The target was a PqqD family protein from Bacillaceae.

Target sequence: MTKFVKTKEYEASQFDDEWVILNTDQFTATKVNEVGGFCWGLLDNEHTVDSIAEEVKQHFEIVEDTESFKHDIDQFLKELHRYGLVTNVS

Starting nanobody, numbered sequentially along the chain: QVQLVETGGGLVQPGGSLRLSCTASGFTVRDSDMYWVRQAPGKGLEWLSGIEGGGGPISYARSVKGRFTISRDNAKNTLYLQMNSLQPDDTAVYFCVKAKRISRFATLFPYWGQGTQVTVSS

All structures and binding effects described here were predicted by computation, and none was measured.

## Trial 1: Two neighbors in CDR3

Together, the nanobody mutations I102P and S103A greatly improved predicted binding. I102 had rested against target E79 and Y83, and S103 against target F76, yet neither replacement kept a steady contact. Elsewhere, binder L45 gained packing with target T24 and F27 and a hydrogen bond to T24. Proline may have stiffened the loop in a useful shape, though neither mutation was tested alone. This design became the parent.

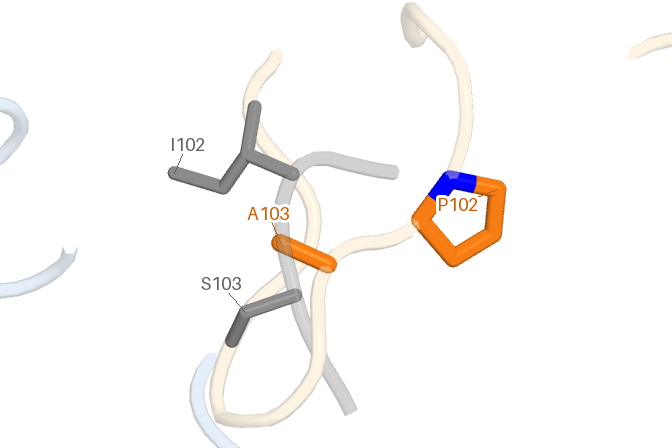
I102P and S103A, with the old binder laid onto the new pose, old side chains gray and new ones orange; target residues, blue in other close-ups, are too distant to appear. Each close-up shows one of several predicted models, with close polar atoms joined by dashes; the description keeps to bonds found in a majority of the models.

## Trial 2: A larger ring at 105

P57T with F105W was predicted to stabilize the complex. Position 57, in CDR2, made no steady contact either way. In CDR3, F105 had sat among target V35, F69, D72, I73 and F76, a largely hydrophobic pocket formed by helices. Tryptophan kept these contacts and the backbone hydrogen bond to target N33, and added packing against N33 and G36. The larger ring plausibly filled the pocket better. Both mutations were carried forward.

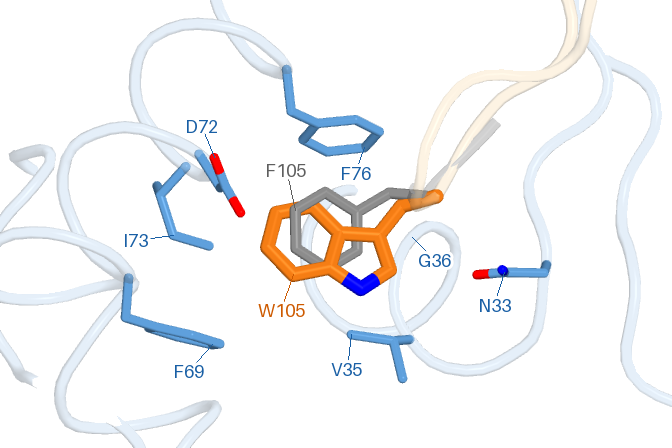
F105W among target N33, V35, G36, F69, D72, I73 and F76.

## Trial 3: Glutamine at 52, leucine at 105

E52Q and W105L sharply reduced predicted binding. Glutamine removed a negative charge near target E18, which might have been expected to help. Leucine, however, packed only against target V35, I73 and F76, and the neighboring binder R104 lost its salt bridge to target E64. An underfilled pocket was the likely problem, and the parent was kept.

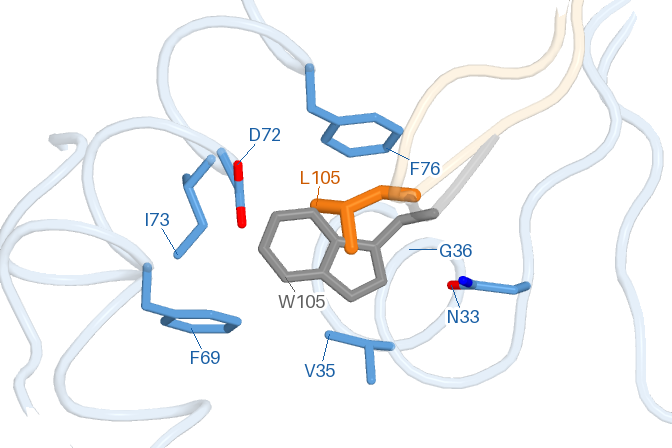
W105L with target N33, V35, G36, F69, D72, I73 and F76.

## Trial 4: Small additions in CDR1 and CDR2

The pair V29L and G53A left predicted binding essentially unchanged. Neither position touched the target steadily before or after, which probably explains why a little extra bulk was tolerated. The mutations were not adopted.

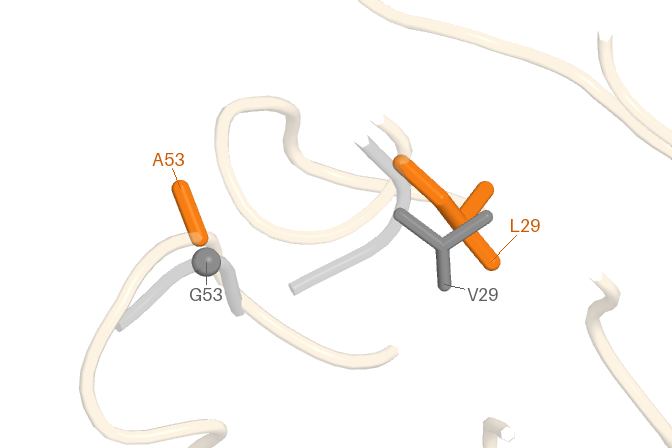
V29L and G53A, with no target residue close enough to draw.

## Trial 5: Glycine at 30, alanine at 110

Combining R30G with P110A was predicted to be severely damaging. Position 30 had no steady contact in either form. P110 had only grazed target Y83, whereas alanine, which has the backbone NH that proline lacks, formed a backbone hydrogen bond with target A29. The pose shifted, and despite further new hydrogen bonds, the salt bridge from binder D33 to target K31 was lost, along with packing on target V20 and F27. Proline may have helped keep CDR3 in register.

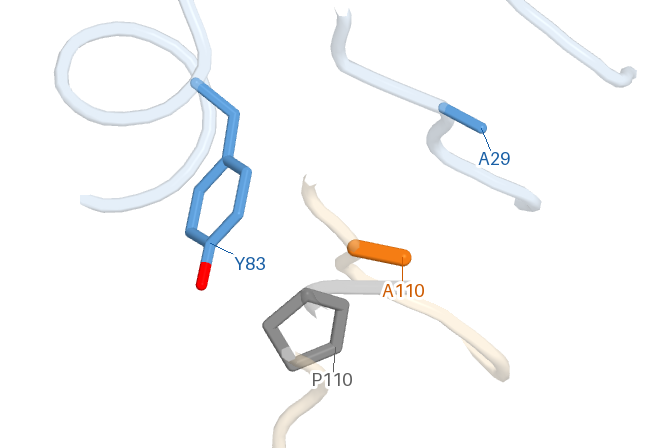
P110A beside target A29 and Y83.

## Trial 6: Asparagine at 104, valine at 109

The variant carrying R104N and F109V was far inferior by the score. In the parent, R104 formed salt bridges with target E64 and D72, while F109 lay against target A29 and paired with its backbone. Asparagine lacks arginine's charge and reach, and valine offers less surface than phenylalanine. Either could have mattered, but the variant could not be placed reliably, so its contacts were unknown.

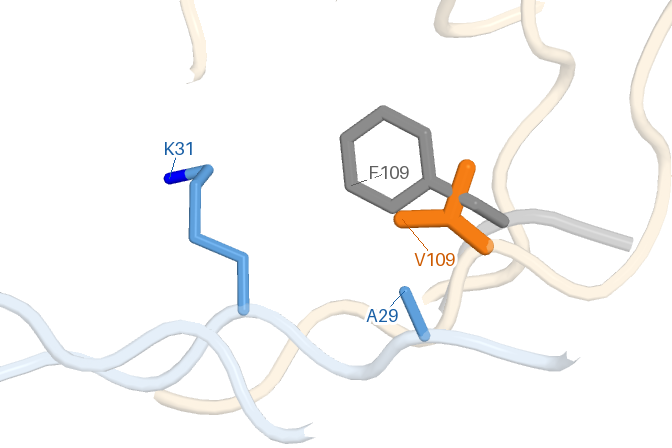
F109V with target A29 and K31.

## Trial 7: Histidine at 108, valine at 110

Predicted binding was reduced by L108H with P110V. Histidine retained leucine's packing against target T30, E79 and Y83 and added a hydrogen bond to T30, while valine leaned more fully on Y83. Meanwhile, binder W105 lost contact with target G36, and binder T107 stopped packing on target K31. The local gains may have come at the expense of the loop's overall fit.

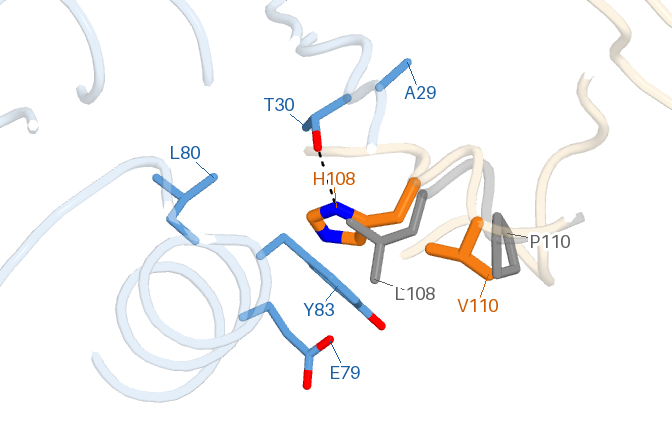
L108H and P110V near target A29, T30, E79, L80 and Y83.

## Trial 8: Phenylalanine at 105, isoleucine at 108

W105F and L108I were predicted to destabilize the complex. Returning to phenylalanine gave up the packing against target N33 and G36, while isoleucine touched the same target residues as leucine. The salt bridge between binder D33 and target K31 also disappeared. The result fitted a preference for tryptophan at 105, although isoleucine's different branching could have contributed.

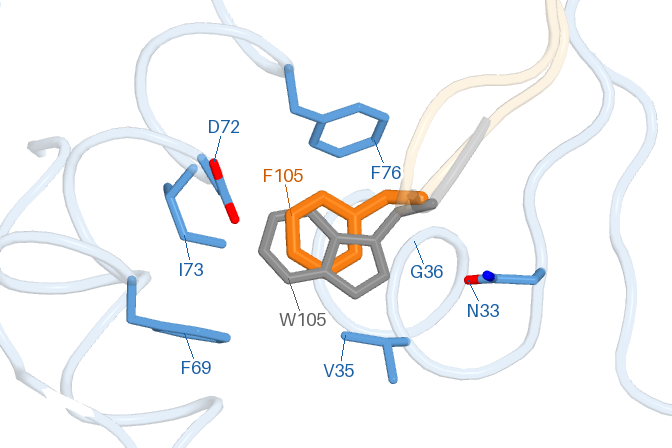
W105F among target N33, V35, G36, F69, D72, I73 and F76.

## Trial 9: Phenylalanine at 59, glycine at 110

With S59F and P110G, predicted binding was greatly reduced. The small S59 had fitted against target F15, and P110 had brushed target Y83. No dependable pose emerged for the variant. Crowding near F15 and a floppier CDR3 were both possible causes.

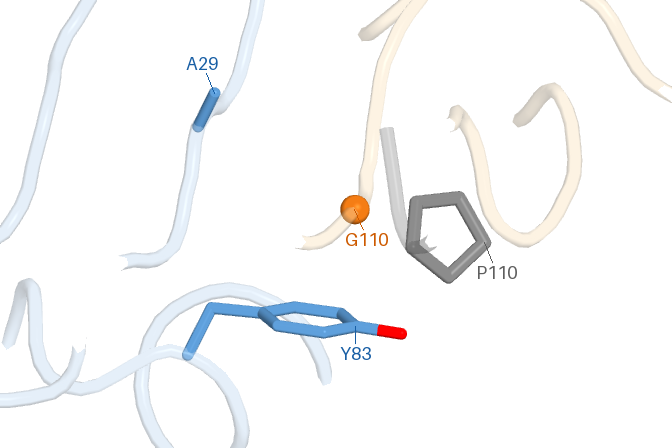
P110G beside target A29 and Y83.

## Trial 10: Phenylalanine at 105, valine at 107

Pairing W105F with T107V was predicted to be highly damaging. Phenylalanine again lost the packing on target N33 and G36. Valine, similar in shape to threonine, preserved both the backbone hydrogen bond and the packing with target K31. The larger setback than in trial 8 hinted that threonine's hydroxyl was useful, but the contacts did not show why.

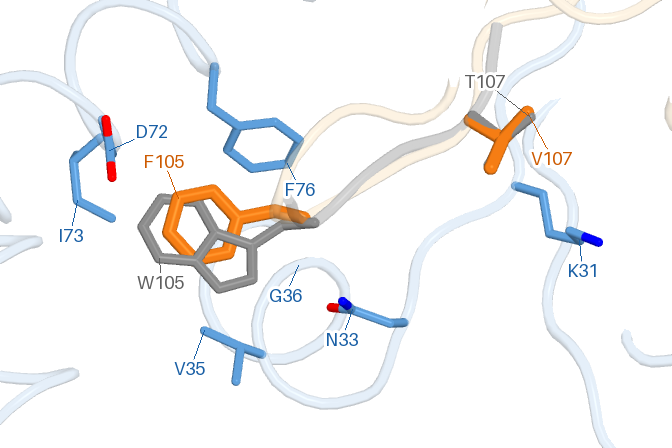
W105F and T107V with target K31, N33, V35, G36, D72, I73 and F76.

## Trial 11: Leucine at 105, asparagine at 107

W105L plus T107N was predicted to destabilize the complex severely. The parent's W105 had filled the target pocket while T107 lay along the target strand at K31; the variant's pose was too uncertain to read. Leucine is much smaller than tryptophan, and asparagine favors an extended backbone less than threonine does, so both footholds may have suffered.

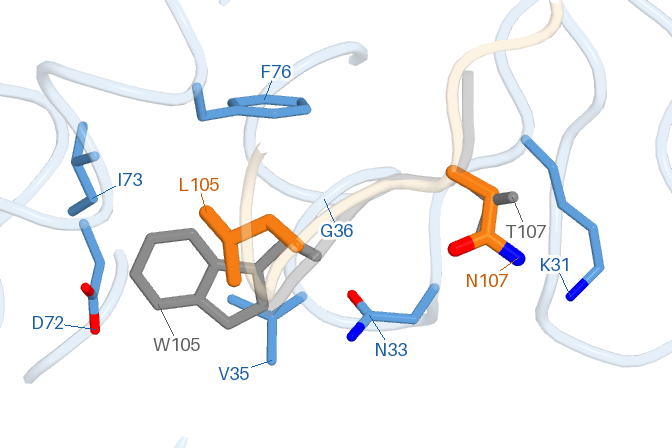
W105L and T107N with target K31, N33, V35, G36, D72, I73 and F76.

## Trial 12: Proline at 58, serine at 103

By the score, I58P with A103S was far inferior to the parent. Position 58 made no steady target contact in either form, and the restored serine only skimmed target E79, so the contacts did not explain the loss. Proline may have distorted the CDR2 backbone.

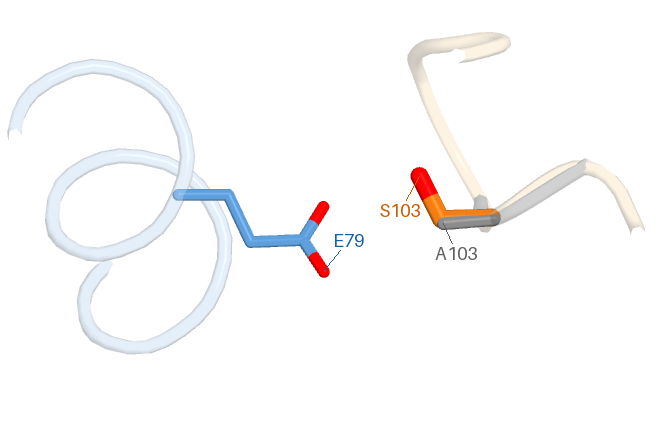
A103S near target E79.

## Trial 13: Arginine at 35, tryptophan at 110

Introducing Y35R and P110W reduced predicted binding by a wide margin. Y35, in CDR1, had packed against target V20, a poor partner for a charged side chain, and P110 had lightly touched target Y83. The variant had no reliable pose. Every replacement of P110 had now accompanied a loss, suggesting a role for proline's constrained backbone, though each came with a second mutation.

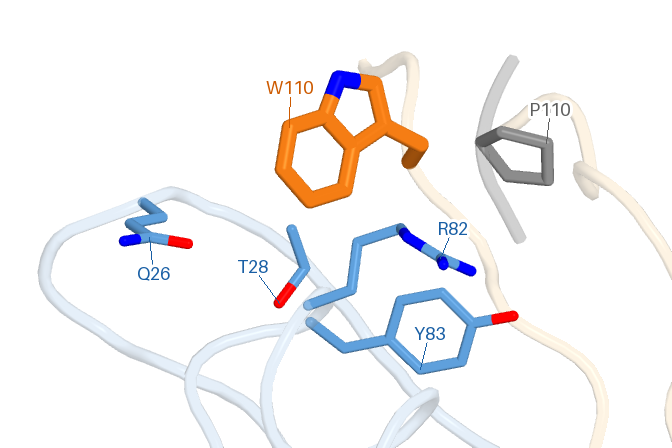
P110W with target Q26, T28, R82 and Y83.

## Trial 14: Tyrosine at 104, alanine at 108

R104Y and L108A were predicted to be strongly damaging. Tyrosine settled against target Q75 and F76, giving up arginine's salt bridges to target E64 and D72 and its hydrogen bond to N33. Alanine still reached target Y83, but no longer T30 or E79. Lost charge pairing and thinner packing probably both contributed.

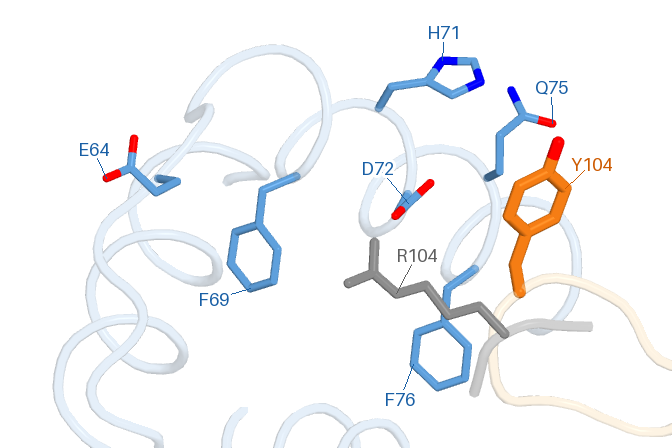
R104Y among target E64, F69, H71, D72, Q75 and F76.

## Trial 15: Lysine at 104, serine at 108

Predicted binding was much reduced with R104K and L108S. Lysine kept the salt bridge to target D72 but not the one to E64, suggesting that charge alone could not replace arginine's longer, forked side chain. Serine traded leucine's packing on target T30 and E79 for hydrogen bonds, which may have gained little because polar groups must first shed water.

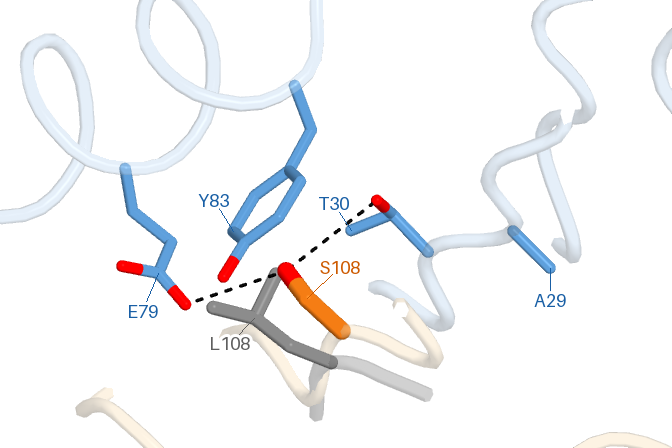
L108S with target A29, T30, E79 and Y83.

## Trial 16: Serines at 55 and 103

The combination of G55S and A103S was inferior by the score. Neither position held a steady target contact before or after, and the small shifts elsewhere, around target F27 and Y83, gave no clear explanation. Together with trials 1 and 12, this was consistent with alanine suiting position 103 better than serine, although no variant isolated that change.

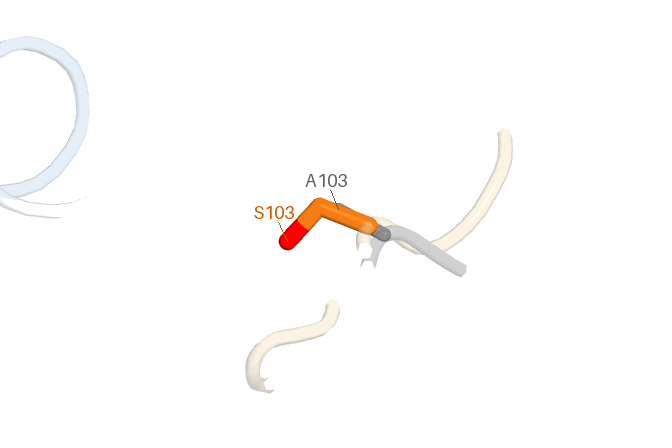
A103S, with no target residue close enough to draw.

## Trial 17: Glutamines at 52 and 106

E52Q with A106Q was predicted to destabilize the complex greatly. Q52 removed the like-charge pairing with target E18 and only brushed target K31, while Q106 touched target F76 just as alanine had. The contacts left the loss unexplained. A long polar side chain may fit poorly beside F76, but E52Q also appeared in trial 3 and could have shared the blame.

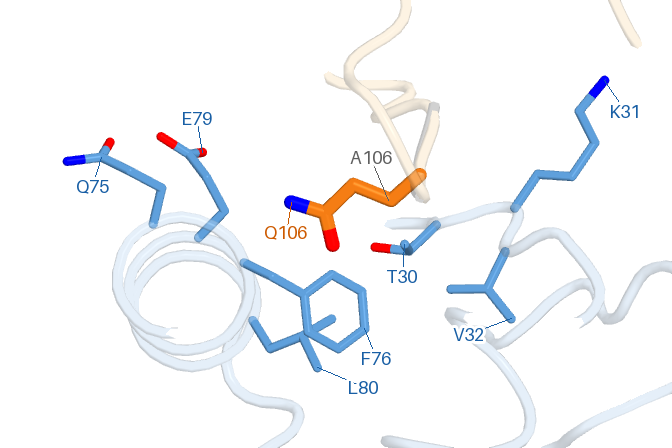
A106Q among target T30, K31, V32, Q75, F76, E79 and L80.

## Trial 18: Methionine at 35, tyrosine at 108

Y35M and L108Y together improved predicted binding. Methionine maintained the hydrophobic contact with target V20, and tyrosine took over leucine's contacts with target T30, E79 and Y83. Elsewhere, binder E52 gained a salt bridge to target K31, and binder A106 reached target V32. A flexible side chain at 35 and a broad ring at 108 may have allowed a closer fit, though their effects could not be separated. Both mutations were kept.

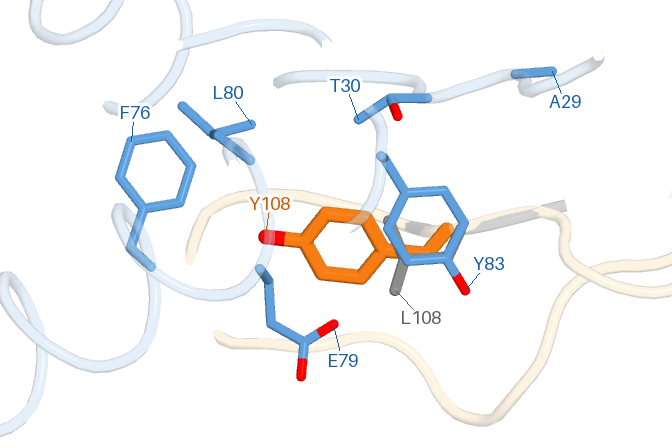
L108Y with target A29, T30, F76, E79, L80 and Y83.

## What this target wants from a binder

The best design came from trial 18 and carried Y35M, P57T, I102P, S103A, F105W and L108Y. It was far superior to the starting nanobody by the score, and its interface was predicted with confidence.

Final sequence: QVQLVETGGGLVQPGGSLRLSCTASGFTVRDSDMMWVRQAPGKGLEWLSGIEGGGGTISYARSVKGRFTISRDNAKNTLYLQMNSLQPDDTAVYFCVKAKRPARWATYFPYWGQGTQVTVSS

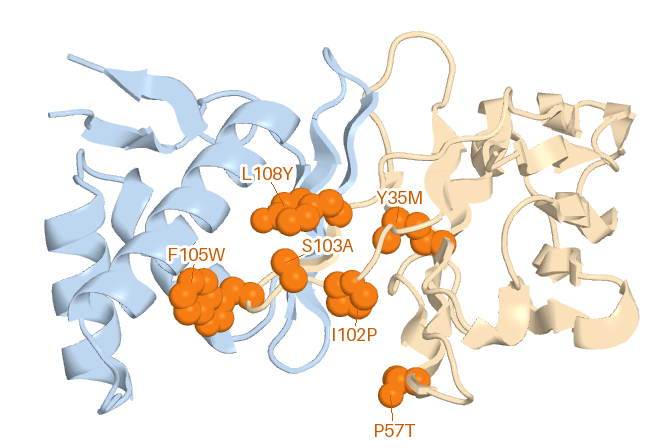
The final complex, with the target pale blue, the binder pale orange and side chains that differ from the start as orange spheres.

The predictions favored a CDR3 that ran along the target's strand, with binder residues 105, 107 and 109 making backbone hydrogen bonds to target N33, K31 and A29. On that loop, they preferred tryptophan at 105 for the hydrophobic pocket, arginine at 104 for target E64 and D72, and leucine or tyrosine at 108 to cover target T30, E79 and Y83. The best designs also kept a small A106, T107, an aromatic F109 and the possibly loop-shaping P102, A103 and P110.

Outside CDR3, the modelled interface was mostly hydrophobic: binder M35, V37, L45, W47, F95 and W112 covered target F15, V20, L22 and F27. The acidic binder residues D33 and E52 paired with target K31.

Because mutations came in pairs, individual preferences remain inferences. With that caveat, the predictions argued against shrinking 105, replacing R104 or P110, putting a small or polar residue at 108, enlarging 106, or placing a charge at 35. Extra hydrogen bonds did not rescue designs that lost established packing or salt bridges.